A phenylalanine sits on a strand of our target, a DUF503 domain-containing protein from Actinomycetota, offering its flat, oily ring to a nanobody. We follow that binder through rounds of mutation, each applied to the running best. Nothing here has been made or assayed: structures and outcomes alike are predictions.

The target: MFIGVARYEIFIPASGSLKDKRQVLRAISSAVRNKFNVAIAEVDYQDLWQRAAFGVSCVAESGGHCRRVLQEVEKAIARSSLDGAEIVGRSIEVLSFEDLEP

The starting nanobody, numbered sequentially along its chain: QVQLVESGGGLVQPGGSLRLSCVDSRSILSSYINNWYRQAPGKERELVAALSPLGNTAYADSVKGRFTISRDNAKNTVYLQMRDLKPEDTAVYYCNLFIFGRGSDDPWGQGTQVTVSS

This is the structural model for those sequences.
Amino acid sequence: MFIGVARYEIFIPASGSLKDKRQVLRAISSAVRNKFNVAIAEVDYQDLWQRAAFGVSCVAESGGHCRRVLQEVEKAIARSSLDGAEIVGRSIEVLSFEDLEP
Amino acid sequence: QVQLVESGGGLVQPGGSLRLSCVDSRSILSSYINNWYRQAPGKERELVAALSPLGNTAYADSVKGRFTISRDNAKNTVYLQMRDLKPEDTAVYYCNLFIFGRGSDDPWGQGTQVTVSS
Repeated sequence: MFIGVARYEIFIPASGSLKDKRQVLRAISSAVRNKFNVAIAEVDYQDLWQRAAFGVSCVAESGGHCRRVLQEVEKAIARSSLDGAEIVGRSIEVLSFEDLEP
Repeated sequence: QVQLVESGGGLVQPGGSLRLSCVDSRSILSSYINNWYRQAPGKERELVAALSPLGNTAYADSVKGRFTISRDNAKNTVYLQMRDLKPEDTAVYYCNLFIFGRGSDDPWGQGTQVTVSS
């Protein structure tokens, strides 16, 4: 069993407040959850309205499957940016669950 | 080492205009989010405007429609065009780059004073 984790850092154009940011992040989170069986949450920059960081995780039978899912999640985040998010950084790691056991 | 130098501040009357400049010694502006912050006496520093690597912008609600951020990559300079200045815009203005990764020692300029007074 493999675990995929990603951190996506985004710039939020046209945002001028935390209220504007929350609206954009809800749209992105909903789009991702509707299409993928993944966990997604804001993990950094909560006090900043011009940027955010999403943490995303998935499980799959292979590391390649995890990477493909996370790449597709990245594309979905980028498409949701039509109204206001630009990916400015990413970090992806895939771990075997068996390597985490004692 | 990245060095950022702000200029273009000064004393203006309400309704006036100024253009601030920030010059980058290492020509890295296009790789990072460029920001203008300001800090008034006794207040916390606040983000005023931001410009992404792709050229997207974000503005604080208090300055939307009055301030414009832009970049000239050939001159390694980011600008803040300020119009319709108000007394509440009085502050020291700082430019900054958001550099992603471990240990975010983001570079800051020394600041330039903007004073709006009749």

The phenylalanine is target F11, and binder I33, A50, S52, N56 and A58 gather around it. The binder's CDR2 loop hydrogen-bonds to target E86 and A14, its framework lies against target W49 and Q50, and CDR3 reaches target E9, L48 and R51.

What does R102P do in CDR3? Result: predicted affinity falls. Binder R102 has no stable contact to lose, yet the variant cannot be placed confidently on the target. Proline may restrict the shape of this loop unfavorably.

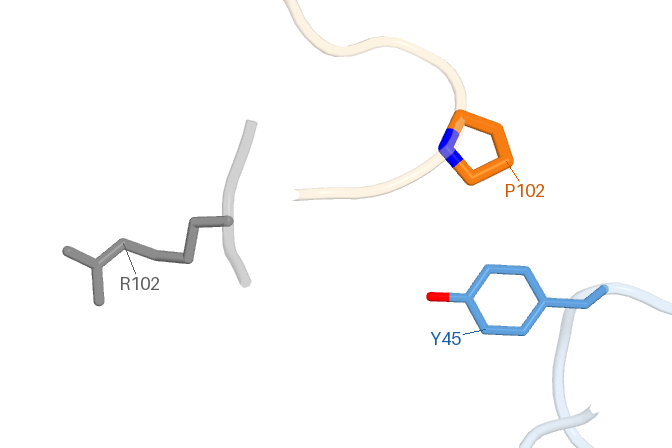
R102P near target Y45, with the old side chain gray, the new one orange and the target's residues blue. In every panel, a dashed line is a polar contact in that particular model; only those that persist from model to model count as bonds in the text.

How do S52G, T57R and Y59A fare in CDR2? Result: the variant ranks worse, with no reliable pose. Binder S52 touched target F11 and hydrogen-bonded to E86, while T57 paired backbones with target A14. Glycine removes the serine's hydroxyl, a plausible cost, though the three mutations cannot be separated.

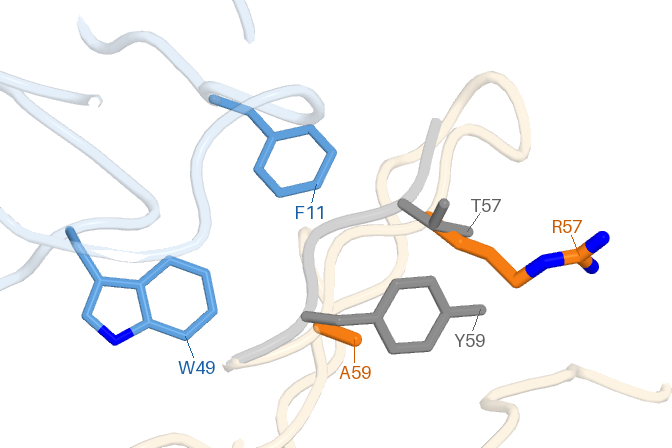
Y59A and T57R beside target F11 and W49.

What about L54A and Y59S in CDR2, with R102P? Result: predicted affinity is about unchanged, and the running best stays. Binder A54 loses leucine's packing on target E86 but keeps the backbone hydrogen bond. S59, like the tyrosine, only grazes target S15, G16 and W49, while P102 now rests on target Y45.

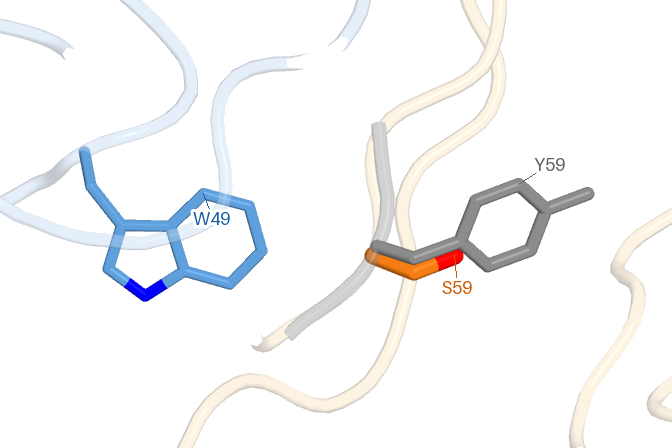
Y59S beside target W49.

And if Y59S and R102P come with I99L in CDR3? Result: the modelled interface deteriorates. None of the replaced residues held the target firmly, so lost contacts do not explain why the binding mode becomes uncertain.

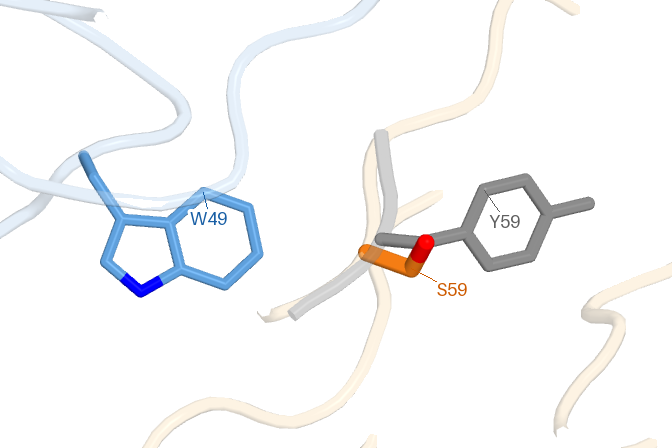
Y59S and target W49.

What comes of L54R in CDR2, plus F98H and G103P in CDR3? Result: the design ranks about level and is not kept. Binder R54 contacts target E86 just as leucine did, with no salt bridge despite the opposite charges. H98 trades target L48 for Y45 and adds a hydrogen bond to R51, while P103 picks up L48.

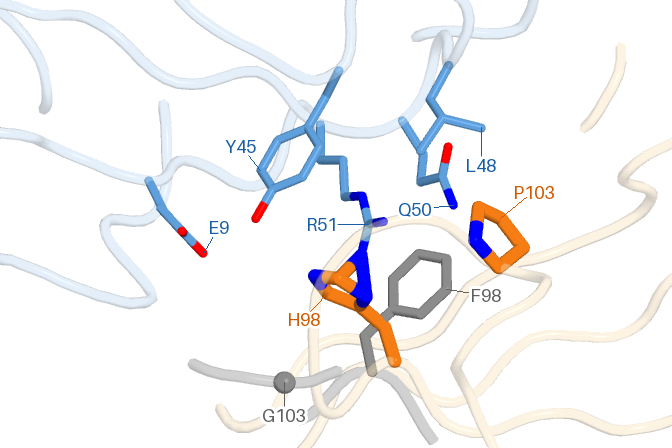
F98H and G103P among target E9, Y45, L48, Q50 and R51.

How does the site take N35Y in CDR1, with Y59W and F98W? Result: it scores the variant below the running best, and no dependable pose emerges. Binder N35 brushed target Q50, Y59 made only glancing contact, and F98 lay against target L48 and R51. All three side chains grow, so crowding is a possible cause.

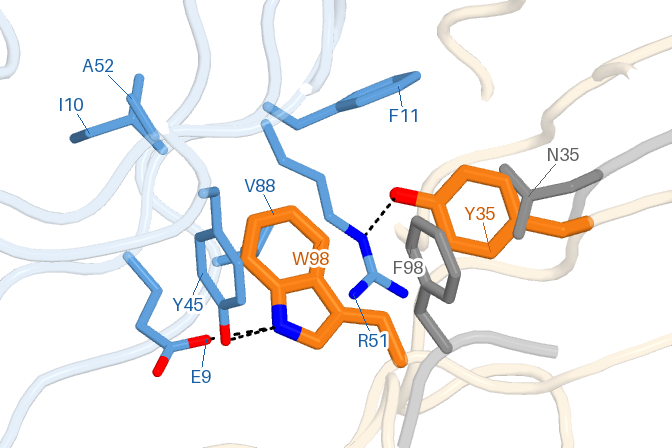
F98W and N35Y, with target residues including F11, Y45 and R51.

What happens with N56D, Y59H and F100N? Result: predicted affinity drops, and the binder's placement is unclear. Binder N56 touched target F11 and P13 and hydrogen-bonded to E86; aspartate would put a negative charge beside that glutamate. F100N also removes the ring that lay against target E9.

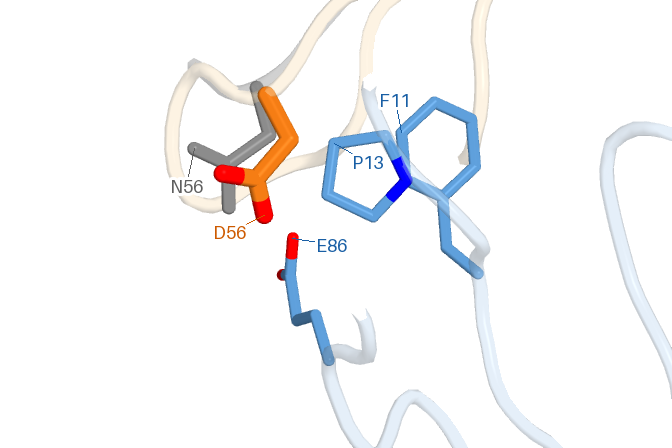
N56D near target F11, P13 and E86.

Where do L54R, N56Y and T57I take CDR2? Result: the design ranks worse and lacks a trustworthy pose. The original residues bonded to target E86 and A14. Arginine at 54 appeared in a level-ranking variant, so suspicion leans toward the other two mutations, especially a bulky tyrosine replacing the amide that bonded to E86.

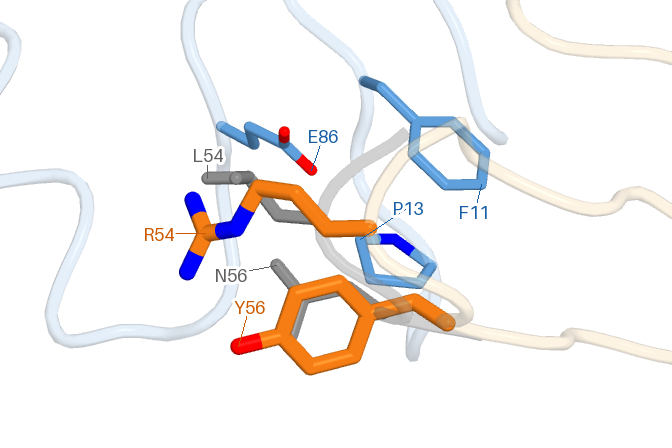
N56Y and L54R beside target F11, P13 and E86.

What do L51M, P53L and L54V do to the same loop? Result: the modelled interface deteriorates, leaving no convincing arrangement. Binder L51 had no steady contact, P53 skimmed target E86 and V88, and L54 bonded to E86 through its backbone. Losing proline may loosen the turn that presents this backbone.

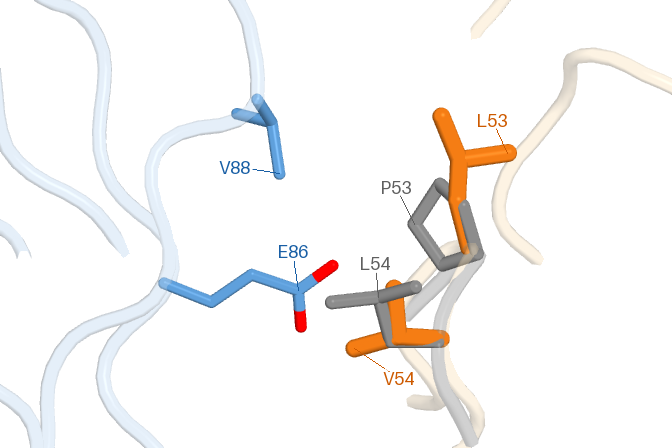
L54V and P53L near target E86 and V88.

How about L51G, P53I and F98D? Result: this variant scores below the running best, with its position unresolved. The proline goes again, glycine adds flexibility, and aspartate replaces the ring that met target L48 and R51. Any attraction to that arginine is evidently insufficient in this combination.

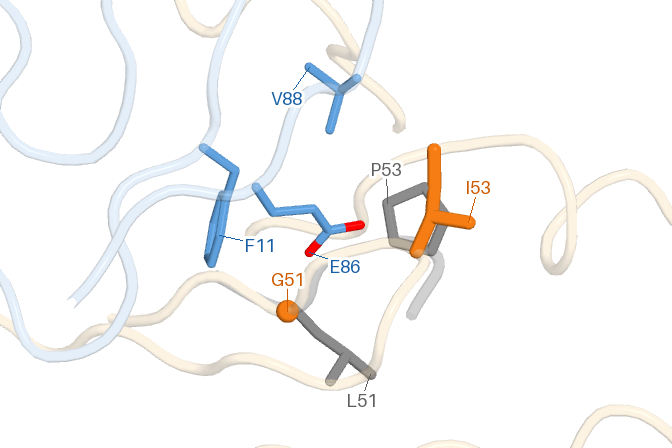
P53I and L51G, with target F11, E86 and V88.

What follows from L54A, T57W and Y59S? Result: predicted affinity rises, and this becomes the running best. Binder A54 retains both the packing and the backbone bond with target E86, and S59 remains peripheral. W57 only grazes target F11 and P13, the backbone bond from 57 to target A14 drops out, and binder A58 leaves F11. These contacts do not explain the gain. L54A and Y59S ranked level alongside R102P, which hints at a role for tryptophan without isolating it.

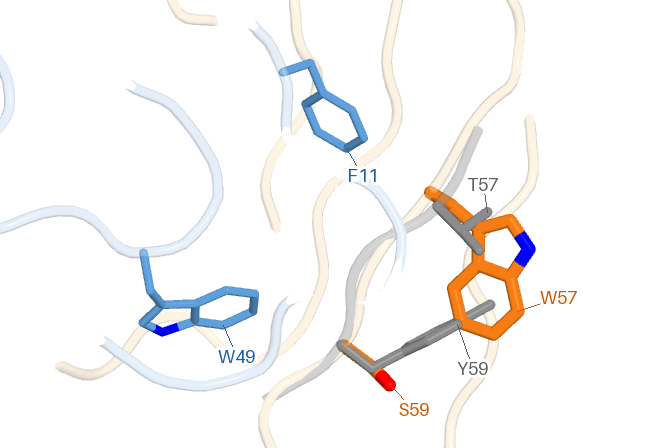
Y59S and T57W near target F11 and W49.

What does F98S do on its own? Result: the modelled interface improves, so the mutation is carried forward. In the running best, binder F98 lay against target Y45 and R51; serine instead hydrogen-bonds to R51. A small, neutral, polar side chain seems to suit this spot. Histidine also bonded to R51 without a gain, but it is larger and came with other mutations.

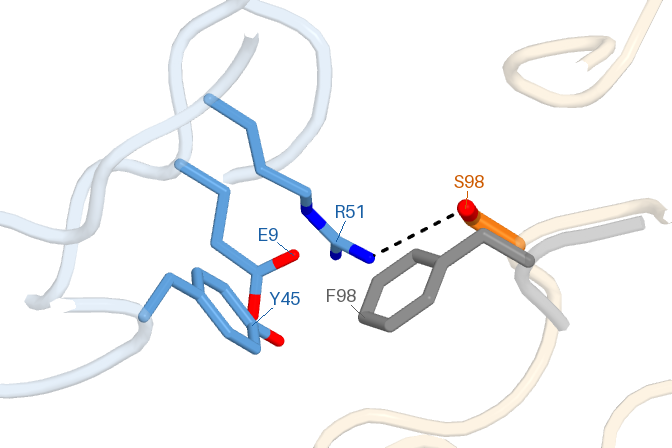
F98S among target E9, Y45 and R51.

How does D105Y in CDR3 play out? Result: the variant ranks far worse and cannot be positioned with confidence. Binder D105 has no lasting target contact, so the interface offers no explanation. The aspartate may help shape its own loop.

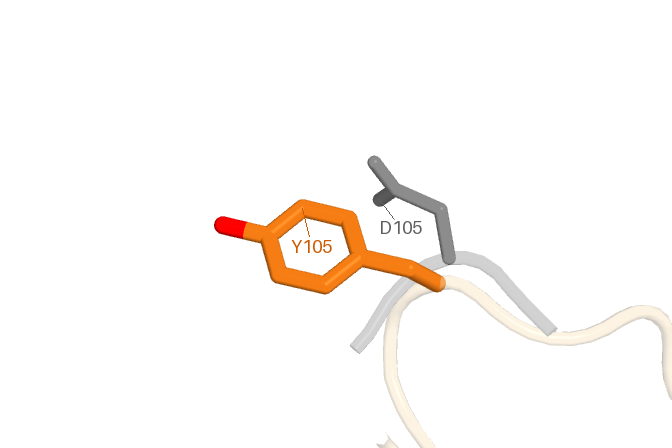
D105Y, with no target residue close enough to be drawn.

What is the effect of F100P? Result: predicted affinity falls sharply. Binder F100 no longer has a steady contact in the running best, and proline only brushes target E9, Y45, V88 and G89. Binder G101 even gains a backbone hydrogen bond to target E9, so the contacts leave the loss unexplained.

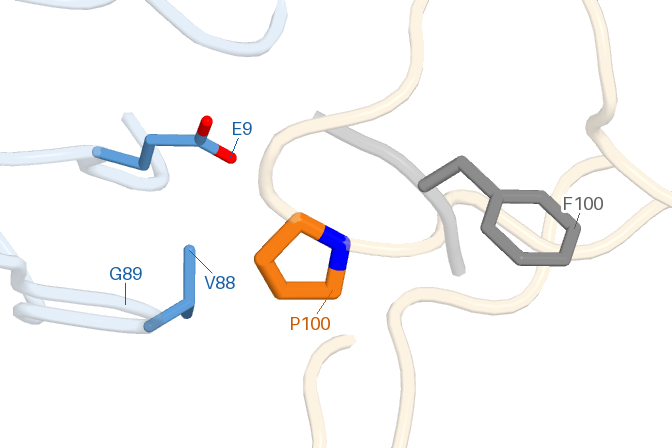
F100P near target E9, V88 and G89.

What about I33T in CDR1? Result: it scores far below the running best, and the pose becomes uncertain. Binder I33 nestles against target F11 and R51. Threonine is also branched, but shorter and more polar, so it probably covers the aromatic ring less well.

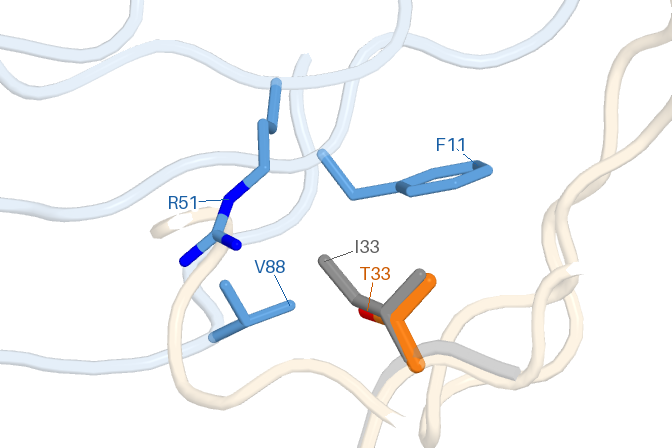
I33T beside target F11, R51 and V88.

How do I99L, F100P and R102P behave together? Result: predicted affinity rises, giving a new running best. Binder L99 gains a backbone hydrogen bond to target R51, where isoleucine had no steady contact, and P100 lightly touches target E9, Y45 and R51. Binder R102 had formed a salt bridge with target D44; P102 gives that up and rests on target R7.

Elsewhere, binder G101 bonds through its backbone to target E9, I33 reaches target V88, and A58 meets target S15. Each proline ranked worse alone, R102P in the starting design, so the benefit probably comes from the shape of the whole loop.

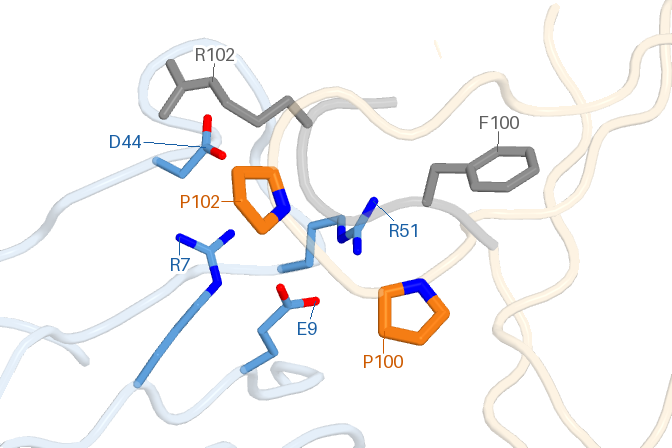
F100P and R102P among target R7, E9, D44 and R51.

That design is the overall best. It carries L54A, T57W, Y59S, F98S, I99L, F100P and R102P, ranks far better than the start, and has a confidently predicted interface.

Its sequence: QVQLVESGGGLVQPGGSLRLSCVDSRSILSSYINNWYRQAPGKERELVAALSPAGNWASADSVKGRFTISRDNAKNTVYLQMRDLKPEDTAVYYCNLSLPGPGSDDPWGQGTQVTVSS

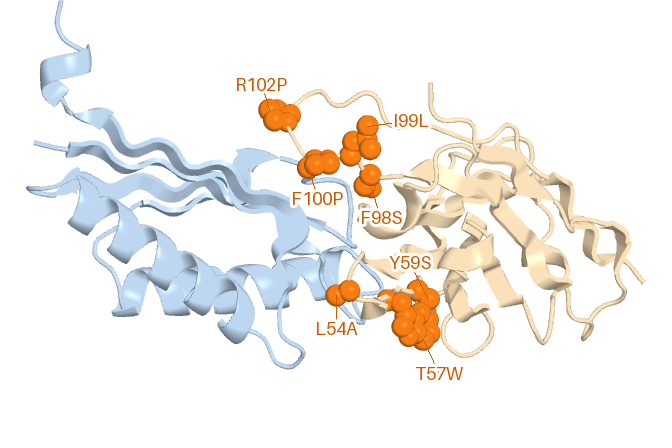
The final complex, with the target pale blue, the binder pale orange and the side chains that differ from the start as orange spheres.

What does this target want? The predictions favor hydrophobic cover for target F11, with binder I33 at that ring and A50 alongside. Small, neutral hydrogen-bond donors, binder S52 and N56, serve target E86, while position 54 contributes its backbone and can be as small as alanine. Binder W57 pairs backbones with target A14 in the final model, and framework L47 and A60 lie against target W49.

In CDR3, the models prefer serine at 98 for target R51, and leucine at 99 with prolines at 100 and 102 as a set. This loop offers backbone hydrogen bonds to target R51, E9 and Y45.

The predictions argue against threonine at binder 33, tyrosine at 105, and either CDR3 proline introduced alone. Replacing binder N35, L51, S52, P53 or N56 also looks risky, though those positions were only ever mutated alongside others.